Designing a minibinder for a Clostridium GNAT family N-acetyltransferase

A phenylalanine, set beside a tryptophan on a glutamate-rich helix, marks the binding site on this Clostridium GNAT family N-acetyltransferase. Nearby loops and strands complete the surface. Every structure and binding outcome described here is a computational prediction, not a measurement.

Target sequence: MALYNKKVSIKDYSVIIRNPEVKDAKQVIDLIKLIDTESTFLLREPGEFTISVESEKELIEFWIDTPYKLFLVAEVNDEIVATCGLSIDSRKRCKHKGDIGISVKKDYWNKGIGRALLEECINWSIEQKLEKLELEVDTDNERAFSLYQKLGFKVEGKKVHDKKMADGTYKDSYVMALFL

Starting binder, 67 residues: MMTDEEIDRKLAELAEELIEAMDRGDQERVNELLREYLRAYREMKSDNIEEVDRILRRVLRFLGRRI

Predicted starting complex, target first:
Amino acid sequence: MALYNKKVSIKDYSVIIRNPEVKDAKQVIDLIKLIDTESTFLLREPGEFTISVESEKELIEFWIDTPYKLFLVAEVNDEIVATCGLSIDSRKRCKHKGDIGISVKKDYWNKGIGRALLEECINWSIEQKLEKLELEVDTDNERAFSLYQKLGFKVEGKKVHDKKMADGTYKDSYVMALFL
Amino acid sequence: MMTDEEIDRKLAELAEELIEAMDRGDQERVNELLREYLRAYREMKSDNIEEVDRILRRVLRFLGRRI
Repeated sequence: MALYNKKVSIKDYSVIIRNPEVKDAKQVIDLIKLIDTESTFLLREPGEFTISVESEKELIEFWIDTPYKLFLVAEVNDEIVATCGLSIDSRKRCKHKGDIGISVKKDYWNKGIGRALLEECINWSIEQKLEKLELEVDTDNERAFSLYQKLGFKVEGKKVHDKKMADGTYKDSYVMALFL
Repeated sequence: MMTDEEIDRKLAELAEELIEAMDRGDQERVNELLREYLRAYREMKSDNIEEVDRILRRVLRFLGRRI
């Protein structure tokens, strides 16, 4: 894949949006585990993330060489504070579309980082001649839903009782898409 | 240096071991096999991304690693 390293100015600070390097593997794992404790909007419960640092290093090397995947991190003051992944469907009938996942450290919510990562994913998707981007978001995640709508994503469906929480309650998810 | 045919055979064997390790919940073994799988695929000169993507999605889902 094309290597990304882009400095983005957001108000009064700078963000580096780039591919991770092998040396970032530990930080990426630690960030994902932290985000799992900060939010109930993800599928994982704390403790369900079991990829090793060594395996993450191999994934980072693999994804840099893989034409069907974009994996980006956002770095502020030498700290990785967010990740964004975009996967092009490998199946012949589905190669026109990709799916996006994004995670941002809670301290950096509402600071433009999620938007900046998504805009880079959208730009890359246009360069790849993708026709459709898909994502899922909990129906009660107003912050993320609002961001996706502002970027032009529209609801295509709703998955009722998509997650069953530990307390026995359920959460629904929207399926959203952006046509390019 | 291995031929693509030899690499394909190795990937198929690793995929079977991965499925068995996932079936028994052996997270450590799955991590080891994933690394072997990725290293083997990187040596492949021809493209078999559809099958590799299918296996990787299953393995990553098992390890909780999404997007």

Each trial makes one or more substitutions in the binder and is compared with the reference, the best design so far, which at first is the starting binder.

1. What does Asp47→Lys do to a binder loop residue that only grazes the target's Tyr68? Predicted binding is essentially unchanged, and the reference stays. Lysine makes no lasting contact, so the position probably lies too far out for its charge to matter.

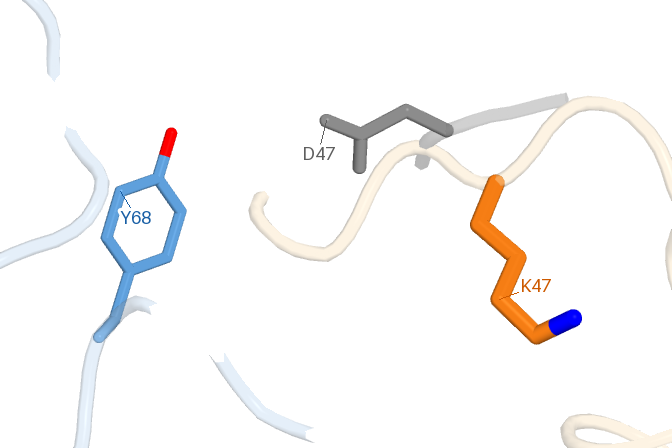
Asp47→Lys near the target's Tyr68, with the old side chain gray, the new one orange and target residues blue. Each close-up shows one of several predicted models, with close polar atoms joined by dashes; the text counts only contacts that most of the models share.

2. How do Asn31→Ser, Arg39→Lys and Leu63→Ile fare together? In helix 2, Asn31 hydrogen-bonds to the target's Thr50, Ser52 and Ser55, and Arg39 forms a salt bridge with its Glu58; in helix 3, Leu63 meets its Thr50 and Ile51. The set is predicted to be harmless but is not adopted. The binder shifts, losing the salt bridge and several hydrogen bonds. New contacts with the target's Phe62, Thr66 and Tyr68 may compensate.

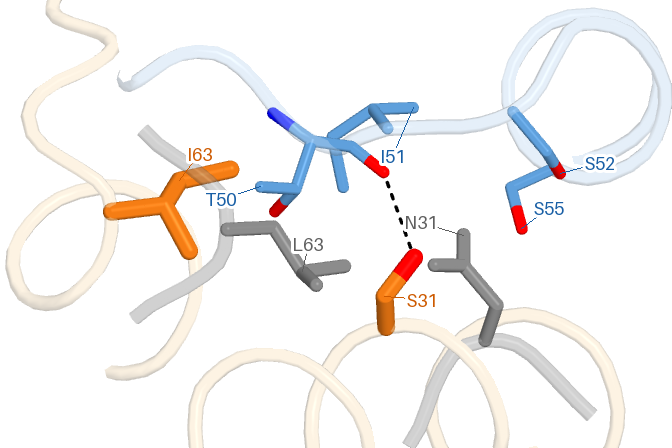
Asn31→Ser and Leu63→Ile beside the target's Thr50, Ile51, Ser52 and Ser55.

3. What follows from Arg35→Leu, Tyr41→Leu and Leu56→Arg? Arg35 hydrogen-bonds to the target's Ser52 and Ser55, while Tyr41 and Leu56, from helices 2 and 3, rest against its Phe62. Predicted binding is far weaker. Leu35 lacks those hydrogen bonds, Arg56 still touches Phe62, and the binder's Leu41 and Leu38 both lose the ring. Poorer nonpolar cover of Phe62 is a plausible cause, though no substitution is isolated.

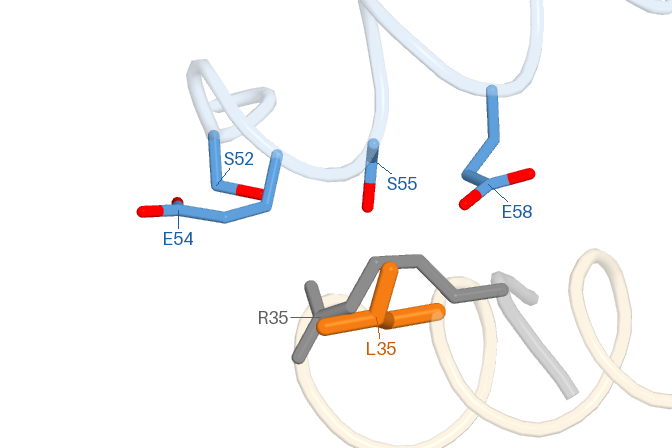
Arg35→Leu with the target's Ser52, Glu54, Ser55 and Glu58.

4. What is the effect of combining Arg35→Ile, Arg66→Glu and Ile67→Phe? Arg35 bonds to the two target serines; in the binder's tail, Arg66 touches the target's Leu43 and Ile67 its Gly85. The combination is expected to help and becomes the reference. Ile35 lies against the target's Glu54 and Ser55, and Glu66 makes a backbone hydrogen bond to its Arg44. Phe67 reaches the target's Trp63, Lys69, Phe71, Cys84, Gly85 and Gly101. Glycines leave room for a ring, which may explain the gain, but the credit belongs to the set.

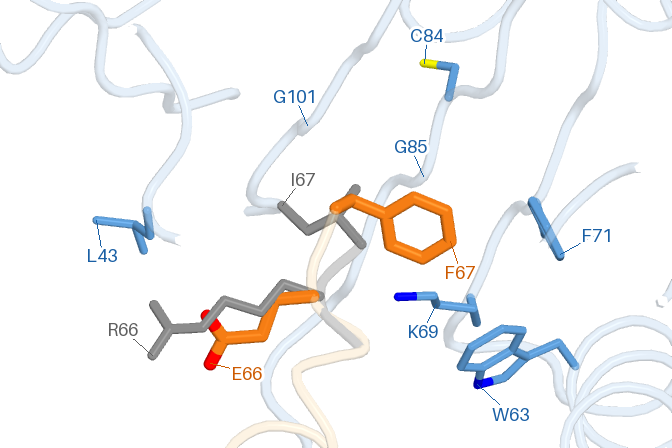
Ile67→Phe and Arg66→Glu among the target's Leu43, Trp63, Phe71, Cys84, Gly85 and Gly101.

5. How does the design respond to Leu38→Phe, Leu56→Pro and Glu66→Arg? Leu38 sits against the target's Glu58, Leu59 and Phe62, Leu56 against Phe62, and Glu66 bonds through its backbone to the target's Arg44. The predicted effect is strongly negative. The binder moves, Phe38 keeps the same neighbors, Arg66 pairs with the target's Asp99, and Pro56 loses contact. Proline may distort helix 3, although the other substitutions could contribute.

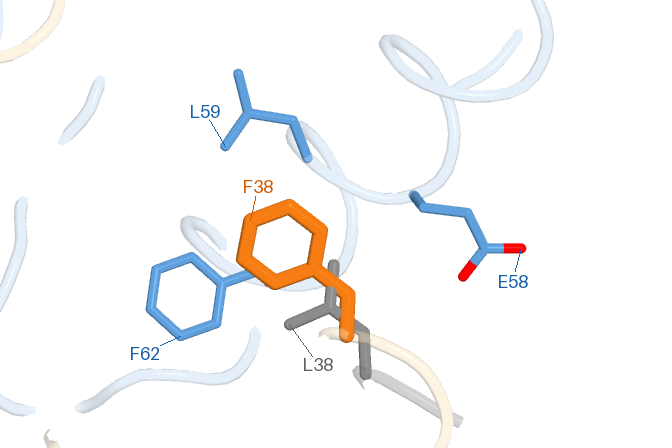
Leu38→Phe against the target's Glu58, Leu59 and Phe62.

6. What happens with Arg65→Leu alone? This tail arginine lies along the target's Phe49, Ile51 and Trp63 and forms a salt bridge with its Glu56. The substitution is expected to hurt badly. Leucine keeps the nonpolar contacts without the salt bridge, and the binder's Glu66 and Phe67 lose the target's Arg44 and Cys84, respectively. These losses need not be the cause; the spot may simply suit a side chain with a polar tip.

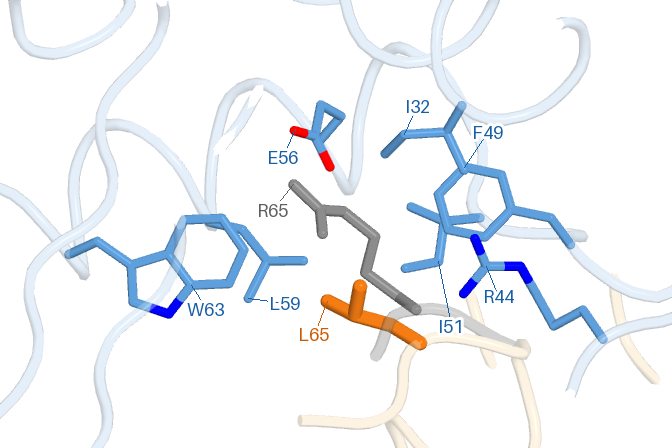
Arg65→Leu near the target's Phe49, Ile51, Glu56 and Trp63.

7. Do Ile19→Thr, Gln27→Pro and Asp53→Glu alter the picture? Ile19, in helix 1, is away from the target, Gln27 touches the target's Thr50, and Asp53 hydrogen-bonds to its Ser90 near its Asp89. Predicted binding is about the same, so the reference stands. Thr19 remains out of contact, Pro27 still meets Thr50, and Glu53 still bonds to Ser90, which probably preserves what these positions offer.

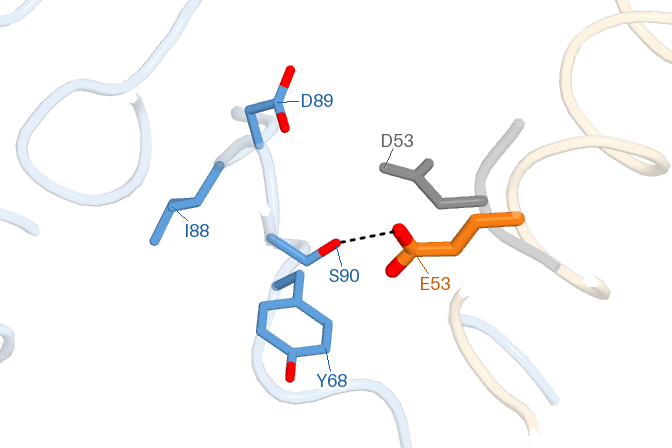
Asp53→Glu beside the target's Tyr68, Asp89 and Ser90.

8. What does Tyr41→Arg do where the binder's ring leans on the target's Phe62? It is predicted to be harmless, without displacing the reference. Arginine still touches Phe62 and adds a hydrogen bond to the target's Tyr68, while the binder's Ile49 loses that tyrosine. A long side chain can apparently stand in for the ring.

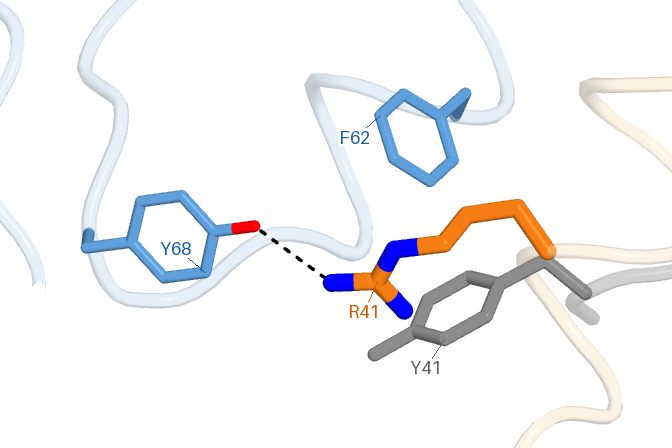
Tyr41→Arg with the target's Phe62 and Tyr68.

9. How does Arg42→Lys fare, given that this helix 2 arginine forms salt bridges with the target's Glu58, Glu61 and Asp65? The predicted effect is neutral, and arginine stays. Lysine retains only the bridge to Glu61. Surface charge pairs compete with water, which may be why the others seem dispensable.

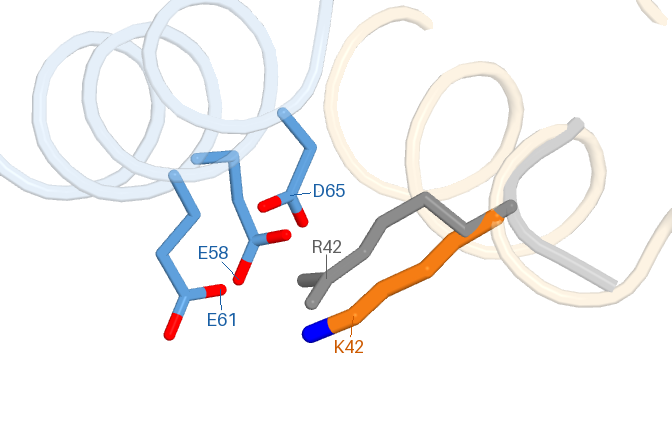
Arg42→Lys facing the target's Glu58, Glu61 and Asp65.

10. What comes of Asp53→Tyr, at the helix 3 residue bonded to the target's Ser90 and close to its like-charged Asp89? Predicted binding hardly moves, and the reference is kept. Tyrosine instead lies against the target's Phe62, Thr66 and Tyr68, hydrogen-bonding to Thr66. The binder's Phe67 loses the target's Trp63 and Phe71, so gains and losses may cancel.

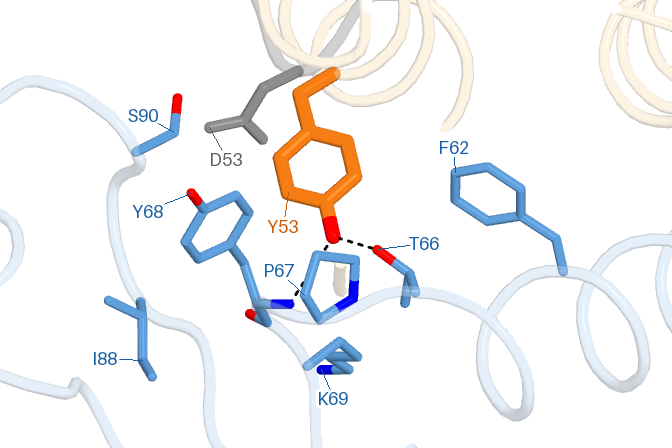
Asp53→Tyr among the target's Phe62, Thr66, Tyr68 and Ser90.

11. What about Arg65→Ile, replacing the arginine that spans the target's Phe49, Ile51, Trp63 and Glu56? This is predicted to be very harmful. Isoleucine reaches only Phe49 and Ile51, and the binder's Phe67 slips from the target's Cys84 and Gly101. As with leucine, a purely nonpolar side chain seems a poor match here.

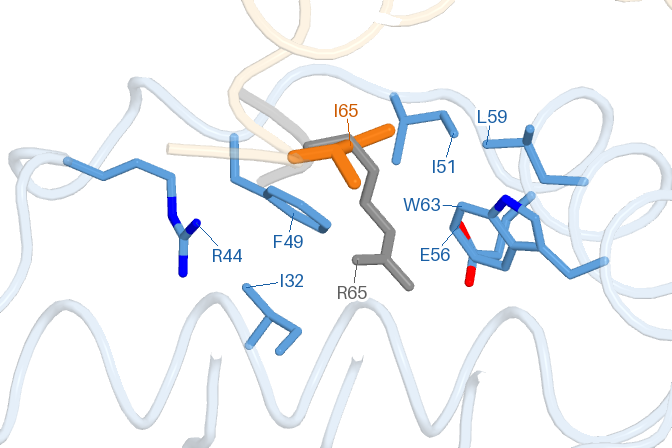
Arg65→Ile near the target's Phe49, Ile51, Glu56 and Trp63.

12. Does Arg42→Gln, which removes the charge paired with the target's Glu58, Glu61 and Asp65, make a difference? No real change in binding is predicted, and the reference holds. Glutamine only brushes the target's Glu58, Glu61 and Phe62. Together with the lysine result, this suggests that these salt bridges contribute little.

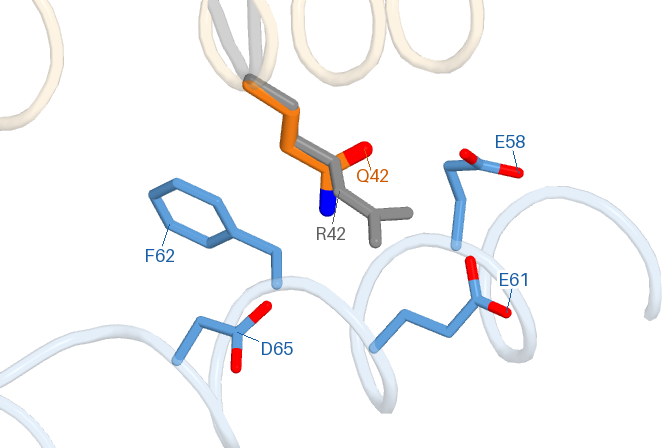
Arg42→Gln with the target's Glu58, Glu61, Phe62 and Asp65.

13. What results from Arg42→Gln together with Arg65→Phe and Phe67→Ser? Arg42 pairs with the target's acidic cluster, Arg65 meets its Glu56 and nearby nonpolar residues, and Phe67 lies by its Trp63, Phe71 and Gly85. Predicted binding is weaker. Gln42 touches the target's Phe62, Phe65 keeps the nonpolar contacts but not the salt bridge, and Ser67 makes no lasting contact. Since Gln42 alone is neutral, the tail substitutions are the likely cause, though they cannot be separated.

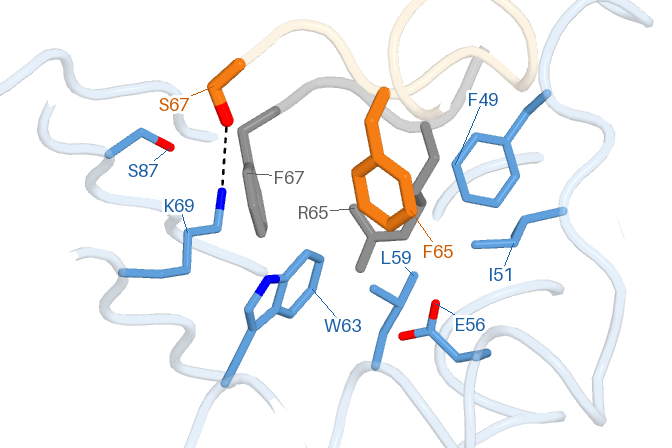
Arg65→Phe and Phe67→Ser near the target's Phe49, Ile51, Glu56, Trp63 and Lys69.

14. How does Arg65→Glu turn out, reversing the charge that pairs with the target's Glu56 beside its Phe49, Ile51 and Trp63? The reversal is predicted to be harmless, though it is not adopted. Glutamate touches only Ile51, and the tail loses the same Arg44 and Cys84 contacts on the target as with leucine. Neither those contacts nor the salt bridge, then, can explain the earlier drops. Polarity may matter more than the sign of the charge, but the contacts do not show why.

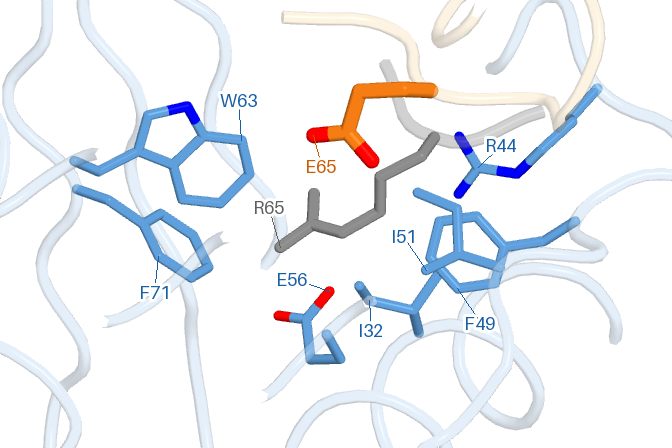
Arg65→Glu near the target's Phe49, Ile51, Glu56 and Trp63.

15. What do Gln27→Pro, Tyr41→Met and Arg61→Ser do together? Gln27 touches the target's Thr50, Tyr41 touches its Phe62, and the binder's Arg61 has no steady partner. The predicted effect is negligible, leaving the reference in place. Pro27 and Met41 keep those contacts and Ser61 stays free, while the binder's Asp53 loses its bonds to the target's Ser90. Methionine is probably long enough to cover Phe62.

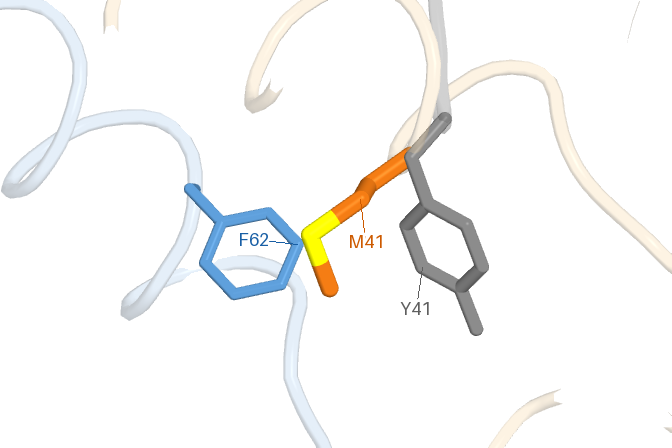
Tyr41→Met against the target's Phe62.

16. What is the result of Leu63→Phe, at the end of helix 3, where leucine touches the target's Ile51 and shares a backbone hydrogen bond with its Thr50? Predicted binding is stronger, and this design becomes the reference. Phenylalanine gives up that bond but lies against both Thr50 and Ile51, and the binder's Gln27 gains a hydrogen bond to Thr50. The broader ring probably covers this loop better than leucine or isoleucine, even though Phe67 loses the target's Trp63 and Phe71.

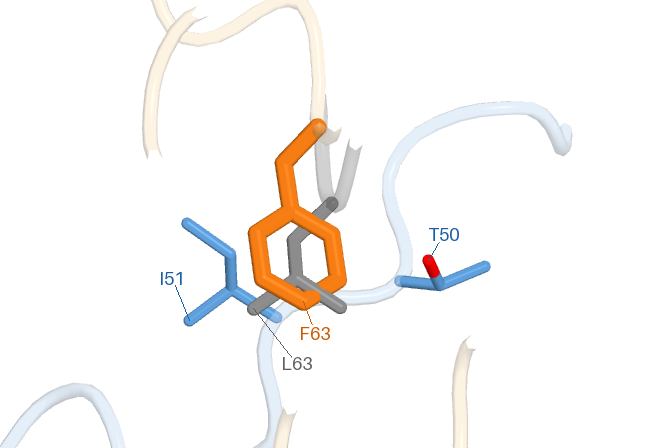
Leu63→Phe beside the target's Thr50 and Ile51.

17. Where do Ile49→Phe, Arg57→Lys and Gly64→Ser lead? In helix 3, Ile49 touches the target's Phe62 and Tyr68, and Arg57 its Asp89; in the tail, Gly64 bonds through its backbone to the target's Arg44. The set is expected to hurt. Phe49 also reaches the target's Thr66 and Ser90, Lys57 forms a salt bridge with Asp89, and Ser64 keeps the bond, while the binder's Phe67 loses the target's Ser103. These mostly added contacts do not explain the decline; losing glycine's flexibility might strain the tail.

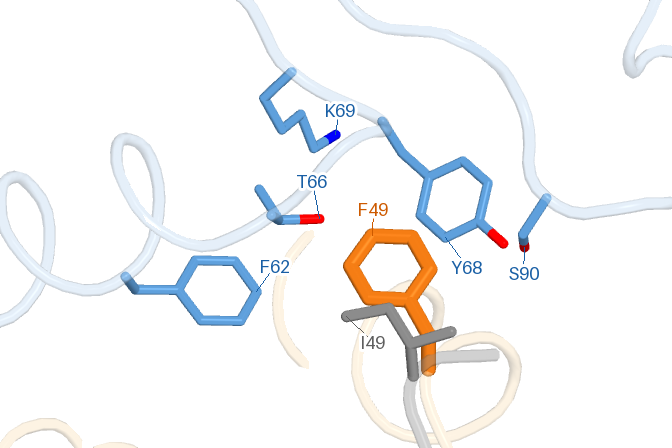
Ile49→Phe among the target's Phe62, Thr66, Tyr68 and Ser90.

The best design overall comes from trial 16 and carries Arg35→Ile, Leu63→Phe, Arg66→Glu and Ile67→Phe. Its predicted binding is far stronger than that of the starting binder, and its interface is modelled with confidence.

Final sequence: MMTDEEIDRKLAELAEELIEAMDRGDQERVNELLIEYLRAYREMKSDNIEEVDRILRRVLRFFGREF

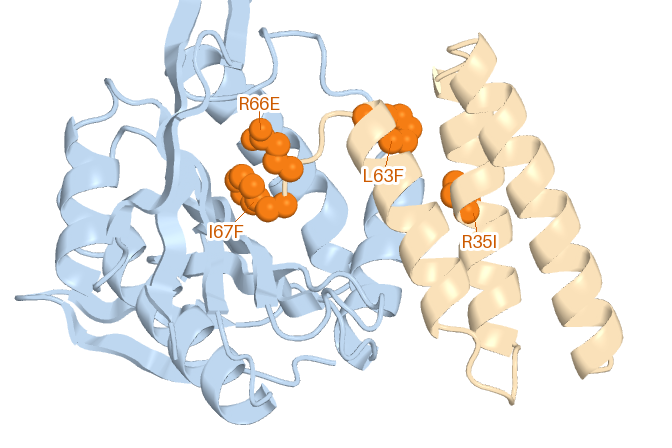
The final complex, with the target pale blue, the binder pale orange and side chains that differ from the start as orange spheres.

The predictions favor nonpolar cover of the target's Leu59 and Phe62, supplied by the binder's Leu34, Leu38, Ile49, Val52, Leu56 and Leu60, with a long or aromatic residue at position 41. Along the target's loop and the start of its helix, they favor Phe63 over Thr50 and Ile51, the only gain traced to a single substitution, with Asn31 providing hydrogen bonds nearby. They also favor Ile35, Glu66 and Phe67 as a group, the last ring lying on the target's strands around Gly85 and Gly101.

At binder position 65, the predictions favor a long polar side chain, arginine or glutamate, and argue strongly against leucine or isoleucine. Positions 42, 47 and 53 appear tolerant. Proline or arginine at 56, serine at 64 and serine at 67 are best avoided, though each appears only alongside other substitutions in designs with weaker predicted binding.